User: The target is a pentatricopeptide repeat-containing protein from Prunus yedoensis var. nudiflora.

Target sequence: MEIYGQMRRLGLKCDNFTYPFVLKCCANLSSIWLGKCVHSLSLRIGLESDMYVGTSLIDMYVKCGEMSDARSLFDKMTVRDVSSWNALIAGHMKDGEICFAEDLFRRMLCKNIVSWTAMISGYTQNGLAEQALVLFDEMLRKDSEVKPNWLESYSSWNQTTVATMSCYQIYMLTPACGRRWTI

Starting minibinder: SKERLKKRLKEIFKRYLPPEYAAKLVGAIDADDNEEARDIAYEMFGDPNDPSFILIMALISILQ

A model of the two together, with the target as the first chain:
């Protein structure tokens, strides 16, 4: 409760940017108790529907092993970013719930490299080698929007002096429903 | 079988990675040297939390 007491003192400044930090701490401590307290606080101040707070709550619940709470919150959200979908996929894969992860992945309108990696890594963690390889081939053929840049040895834009690995990470904006500037 | 999976994985790496890194990874796969494969992937991406690093290591792990 010391962390919760500090959160309440900081709660005079809590907003949609500070809650994700606090929730990350709850997840790292595996403290479902504190996570539920922060969730209740977010409801009282009207932040539950905020996309960043909602995604952070889902991530916290998944990392604490509370998939039911994570799924319930996900179902209530009106706007879902790709990160909330990816968190659920990773959680279901960790629990061996392949069909649920596959259903979520199929329902995503916009996927990023984290989405594909979560599915492929989840398949390998569950001993499903052929499914992982098939999905990897599909990622490269069907979703040109989400090509890992290292898989295109030479494109016209990367043949300059900026061919360092960090340059590959900077320049590919994914134009999609949850478009992000990511590294 | 493990040999079939190795063949498919080497074909993927040869097709999609830069040639110098593909050759190194193919060599590591043939030697069953997972530690070398990890070092090569780290050389490519520099960050074990990079999704591309995780993806490569996940693909290699199917040989385990």
């Amino acid at each position: 409760m010391e962390i919760y007491g500090q959160m309440r003192r900081l709660g005079l400044k809590c907003d949609n940017f500070t809650y994700p930090f606090v929730l990350k701490c709850c997840a790292n401590l595996s403290s479902i108790w504190l996570g539920k307290c922060v969730h209740s606080l977010s409801l009282r101040i009207g932040l539950e529907s905020d996309m960043y707070v909602g995604t952070s709550l889902i991530d916290m619940y998944v990392k604490c092993g509370e998939m039911s709470d994570a799924r319930s919150l996900f179902d209530k959200m009106t706007v879902r970013d790709v990160s909330s979908w990816n968190a659920l996929i990773a959680g279901h894969m960790k629990d061996g719930e392949i069909c649920f992860a596959e259903d979520l992945f199929r329902r995503m309108l916009c996927k990023n490299i984290v989405s594909w990696t979560a599915m492929i890594s989840g398949y390998t963690q569950n001993g499903l080698a052929e499914q992982a390889l098939v999905l990897f081939d599909e990622m490269l053929r069907k979703d040109s929007e989400v090509k890992p840049n290292w898989l295109e040895s030479y494109s016209s834009w990367n043949q300059t002096t900026v061919a360092t690995m960090s340059c590959y990470q900077i320049y590919m904006l994914t134009p999609a429903c949850g478009r992000r500037w990511t590294i | 079988s493990k040999e079939r999976l190795k063949k498919r994985l080497k074909e993927i790496f040869k097709r999609y990675l830069p040639p110098e890194y593909a050759a190194k990874l193919v060599g590591a796969i043939d030697a069953d040297d997972n530690e070398e494969a990890r070092d090569i992937a780290y050389e490519m991406f520099g960050d074990p939390n990079d999704p591309s690093f995780i993806l490569i290591m996940a693909l290699i792990s199917i040989l385990q």

Expert: All structures here are modeled, so every effect on binding is a prediction rather than a measurement.

User: What does D39->R do in the binder's third helix, where the aspartate has no steady contact with the target?

Expert: It is predicted to leave binding about the same. R39 finds no partner either, and although the salt bridge between binder R4 and target E130 disappears, the starting design stays the best so far.

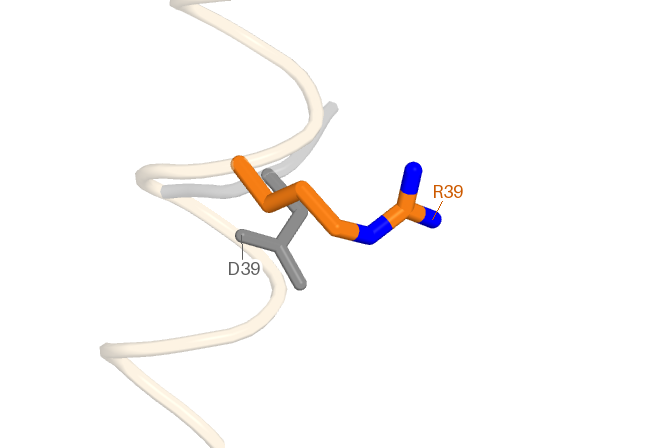
Binder D39->R, with the old side chain gray and the new one orange; target residues, blue in these close-ups, are too distant to appear. In every panel, a dashed line is a polar contact in that particular model; the text follows the consensus of the predictions, so the two can differ.

User: Binder I56, in helix 4, rests against the target's W150. What about I56->F?

Expert: That replacement is predicted to weaken binding. F56 makes no lasting contact with the target, so the rigid ring probably cannot settle where isoleucine meets the tryptophan.

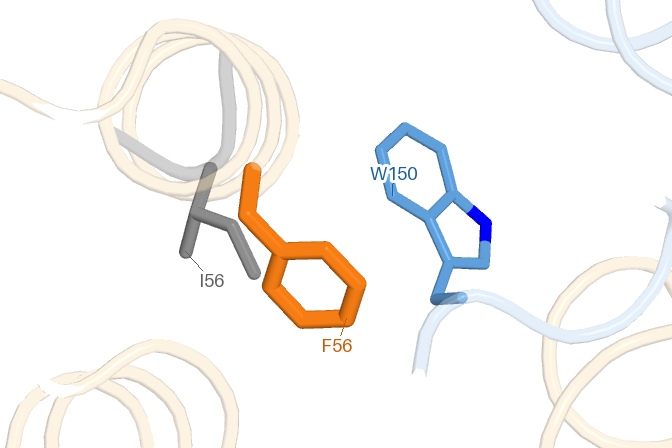
Binder I56->F beside target W150.

User: And P51->R, in the same helix, where the proline touches target I113?

Expert: The variant is predicted to bind worse. R51 reaches target I113 and V114, but the binder shifts and its I54 loses target T117. New contacts from binder I12 and Y16 apparently do not compensate.

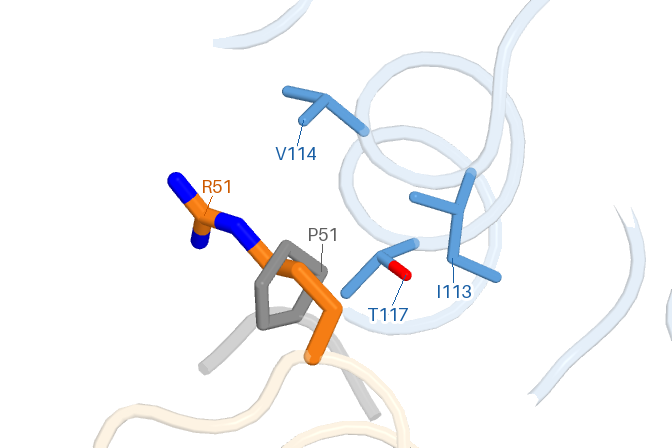
Binder P51->R with target I113, V114 and T117.

User: In helix 1, binder I12 lies against target F136. How does I12->F fare?

Expert: It is computed to be unfavorable. F12 touches target F136 and L140, but the binder moves: its R8 loses target E130 and L133, and its Y16 loses L140. The larger ring may crowd its neighbors out of place.

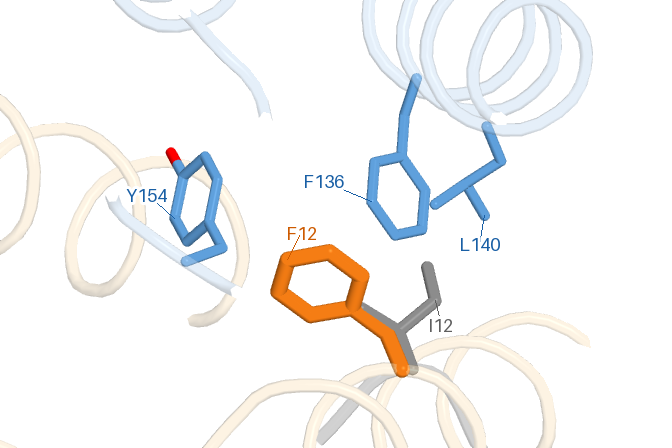
Binder I12->F with target F136, L140 and Y154, the old binder overlaid on the new pose.

User: Binder L59, in helix 4, also meets target F136. What happens with L59->E?

Expert: Binding is predicted to weaken. E59 sits against target L133 and F136, and the binder repositions, breaking its R8 salt bridge to target E130. Placing a carboxylate among nonpolar groups likely costs hydration without supplying a charged partner.

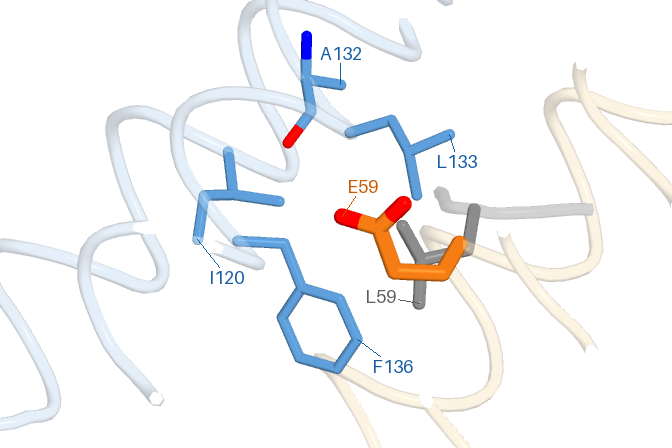
Binder L59->E with target I120, A132, L133 and F136.

User: Suppose Y16->V, L55->A and I56->F come together. Binder Y16 touches target L140 and L151, L55 touches I120, F136 and W150, and I56 touches W150.

Expert: This variant is predicted to bind worse. In a shifted pose, V16 keeps only target L140, A55 reaches only T117, and F56 has no stable partner. Lost hydrophobic packing is a plausible cause, but I56->F is unfavorable by itself, so the other two cannot be judged separately.

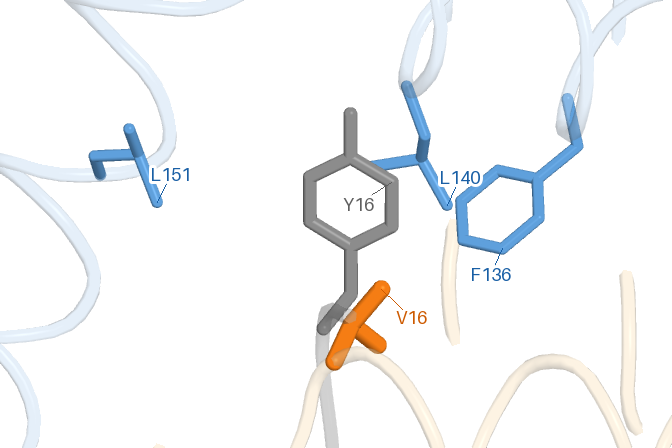
Binder Y16->V with target F136, L140 and L151.

User: What about L5->V in helix 1, where the binder's leucine contacts target A129?

Expert: The replacement is computed to be unfavorable. V5 meets target L133 instead as the binder shifts. Valine is shorter and less suited to helices, and either property might unsettle this end of the interface.

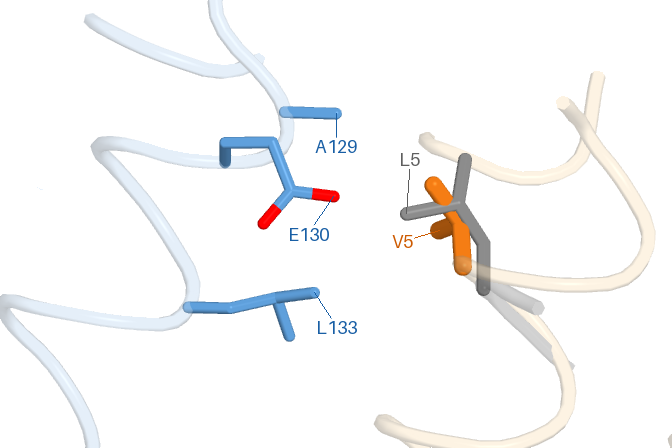
Binder L5->V with target A129, E130 and L133.

User: How does L55->I do alone? That helix 4 leucine lies against target I120, F136 and W150.

Expert: It is predicted to strengthen binding, and this variant becomes the best design so far. I55 contacts target T117, I120, F136 and M139. The binder also resettles, bringing its I12 against target L133 and letting its Y16 hydrogen-bond to D137. Isoleucine is the same size as leucine but branches nearer the backbone, which probably suits the shape of this hydrophobic pocket.

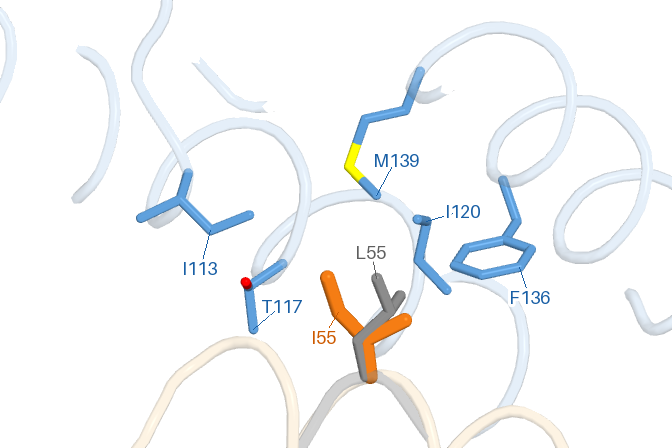
Binder L55->I with target I113, T117, I120, F136 and M139, the old binder overlaid on the new pose.

User: With I55 carried forward, what does P51->K do? The proline still touches target I113.

Expert: Predicted binding is essentially unchanged, so P51 stays. K51 contacts target I113 and T117, presumably through its carbon chain. The earlier setback with arginine therefore seems not to reflect a simple need for proline or an intolerance of positive charge.

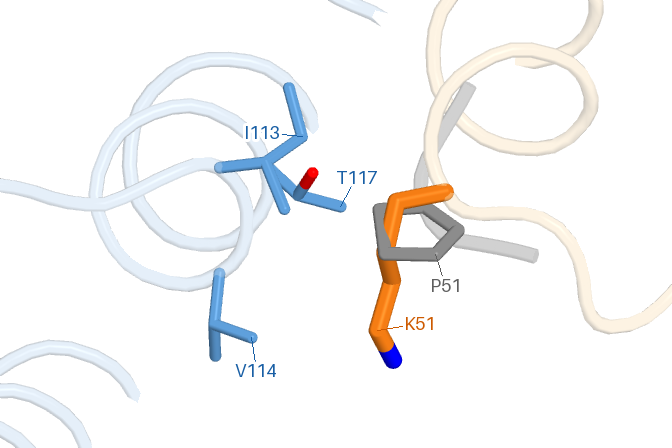
Binder P51->K with target I113, V114 and T117.

User: Consider R8->L, E20->R and E43->K together. Binder R8 pairs with target E130 and touches L133, E20 only grazes Y154, and E43 has no regular partner.

Expert: The combination is predicted to weaken binding. L8 retains target L133 but cannot form the salt bridge, while R20 and K43 make no steady contacts. The missing charge pair is a likely contributor, though two simultaneous charge reversals could also matter.

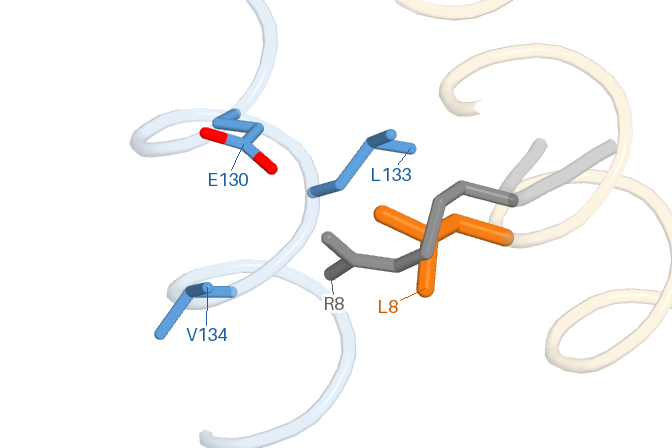
Binder R8->L with target E130, L133 and V134.

User: What about Y16->F, I55->L and I62->L? Binder Y16 hydrogen-bonds to target D137 and touches L140, I55 meets T117, I120, F136 and M139, and I62 meets T124, A129 and L133.

Expert: This variant is predicted to bind far worse. F16 lacks the hydroxyl and loses target D137. Both leucines keep the same partners, yet binder L59 loses target I120 and A132. The lost hydrogen bond and altered branching may add up. Position 55 is already computed to favor isoleucine over leucine, but each replacement's share is unresolved.

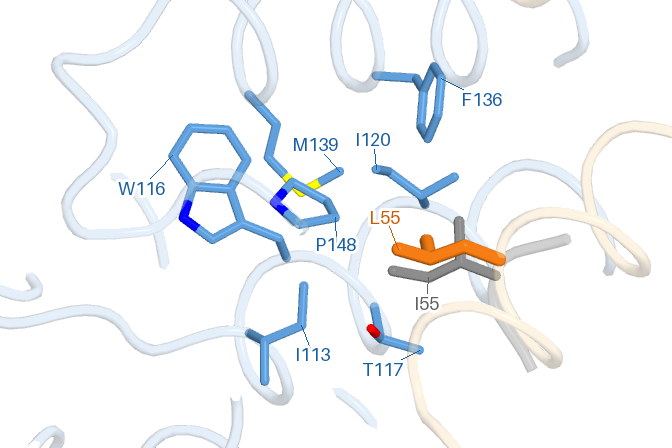
Binder I55->L with target I113, W116, T117, I120, F136, M139 and P148.

User: Binder L17, in the loop after helix 1, leans on target W150. What follows from L17->P?

Expert: It is computed to be unfavorable. P17 no longer holds onto the tryptophan, binder Y16 loses target D137, and binder I12 loses L133. Proline's constrained backbone may distort the loop and disturb the helix before it.

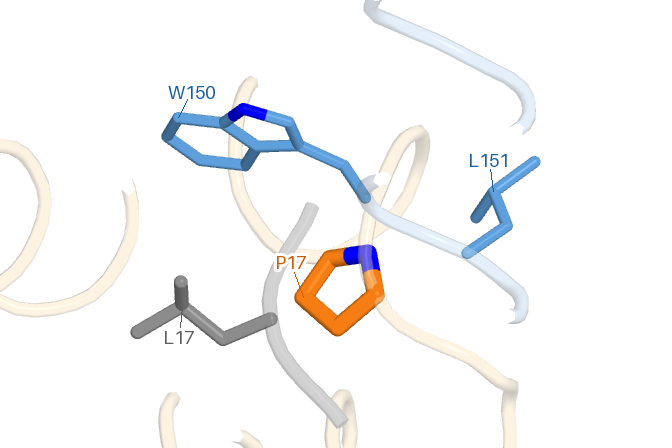
Binder L17->P with target W150 and L151.

User: And S52->G in helix 4, where the binder's serine also touches target W150?

Expert: The variant is predicted to bind better and becomes the best design so far. G52 only brushes W150, so the contacts do not explain the gain. Removing the side chain might leave the tryptophan more room among its hydrophobic neighbors.

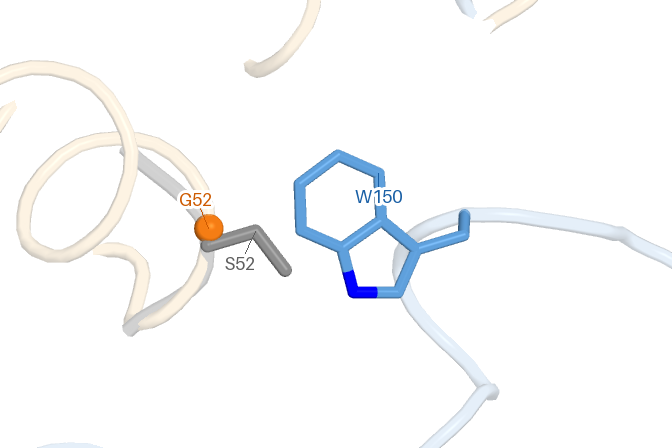
Binder S52->G beside target W150, the old binder overlaid on the new pose.

User: Keeping I55 and G52, what does E20->K do? This helix 2 glutamate has no steady target contact.

Expert: The computed effect is about neutral, and E20 stays. The pose shifts, but K20 finds no consistent partner, which suggests that the charge here matters little.

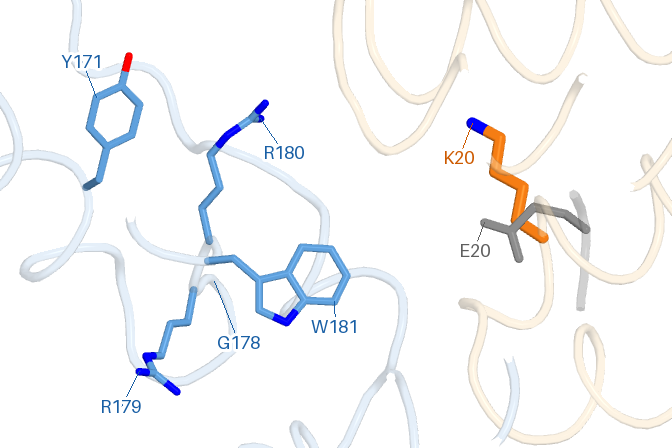
Binder E20->K with target Y171, G178, R179, R180 and W181.

User: How about E11->D, P18->Q and A58->S together? Binder E11 and P18 have no lasting contacts, while A58 sits against target S121 and T124.

Expert: The set is predicted to strengthen binding, and all three are carried into the new best design so far. D11 and Q18 remain without partners, and S58 keeps the same two, whose polar side chains may suit a serine. As the binder shifts, its L9 gains target F136, its I12 gains D137, and its R15 forms a salt bridge with D137. Better seating of helix 1 could explain the gain, but no single replacement can be credited.

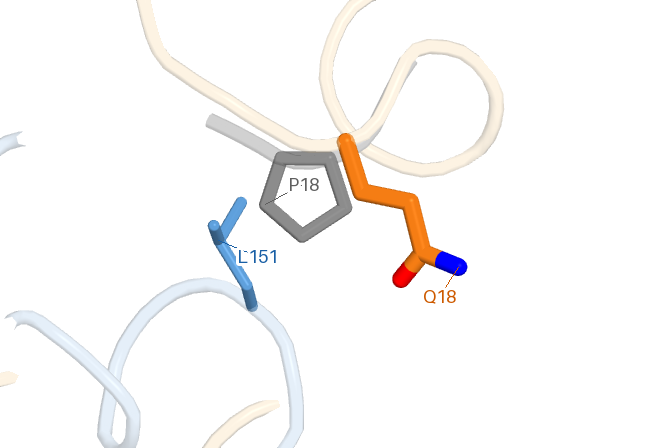
Binder P18->Q near target L151, the old binder overlaid on the new pose.

User: What does Y21->R do in helix 2, where the binder's tyrosine has no regular target partner?

Expert: Binding is predicted to stay much the same, so Y21 remains. R21 does not engage the target either, probably leaving its charge little to act on.

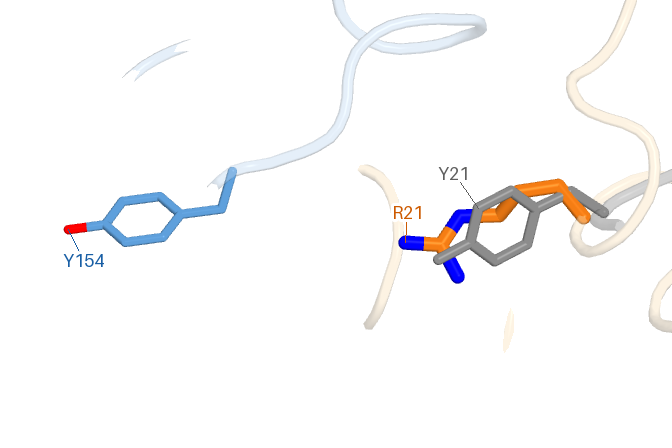
Binder Y21->R near target Y154.

User: Binder I55 now touches target T117, I120, F136, M139 and W150. What happens with I55->W?

Expert: That is computed to be strongly unfavorable. W55 gains target I113 and a hydrogen bond to T117, but loses I120. The binder shifts, its L9 and F13 leave target F136, and its I12 leaves D137. The indole is probably too bulky for the pocket and pries helix 1 away.

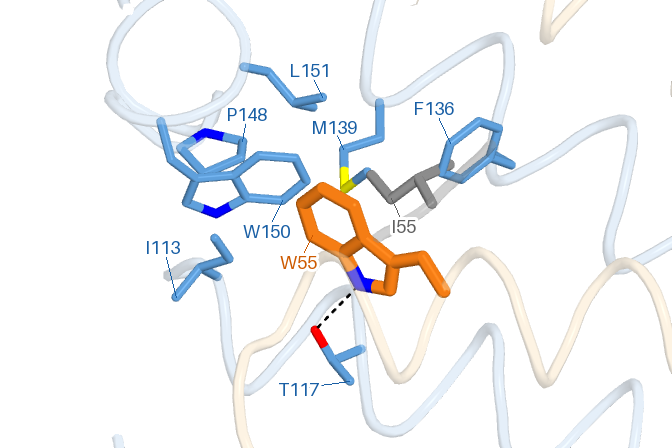
Binder I55->W with target I113, T117, F136, M139, P148, W150 and L151.

User: What about D39->R on the best design so far? The aspartate still has no steady target contact.

Expert: Again, predicted binding hardly changes, and D39 stays. R39 has no partner, consistent with a position outside the interface.

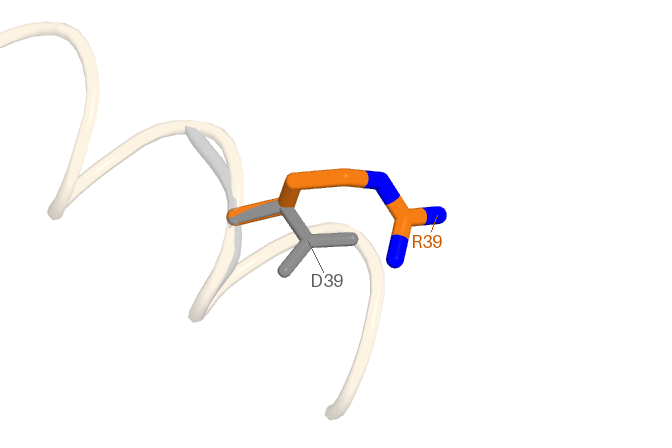
Binder D39->R, the old binder overlaid on the new pose, with no target residue close enough to draw.

User: Which design is best overall, and what does this target want?

Expert: The best carries E11->D, P18->Q, S52->G, L55->I and A58->S. It is predicted to bind far better than the start, with a confidently modeled interface.

Final sequence: SKERLKKRLKDIFKRYLQPEYAAKLVGAIDADDNEEARDIAYEMFGDPNDPGFIIIMSLISILQ

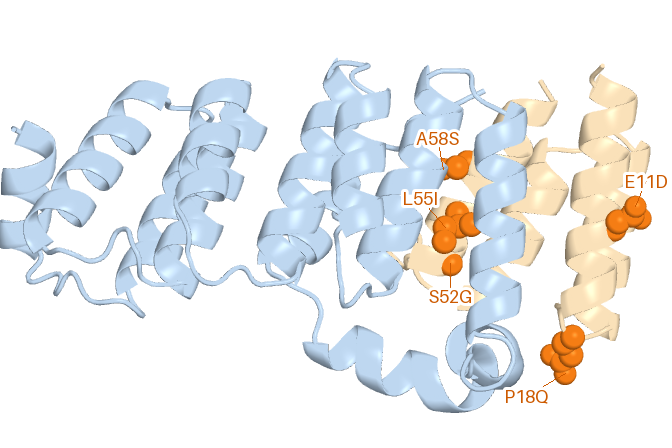
The final complex, with the target pale blue, the binder pale orange and side chains differing from the start as orange spheres.

The predictions favor closely fitting hydrophobic side chains on binder helices 1 and 4. I55 fills the pocket formed by target T117, I120, F136, M139 and W150, with binder L59 and I62 continuing the patch and L5, L9, I12 and F13 covering the stretch from target A129 to F136. Target W150 is best served by binder L17 and I56, with F45 nearby and glycine at 52.

Polar contacts border this core: binder R8 pairs with target E130, and R15 and Y16 with D137, while a small S58 fits against S121 and T124. These appear worth keeping, though none is tested alone. Binder positions 20, 21 and 39 tolerate positive charge without predicted benefit.

The predictions argue against large aromatic rings at binder positions 12, 55 and 56, glutamate at 59, valine at 5, proline at 17 and arginine at 51. In this core, fit appears to count for more than added bulk.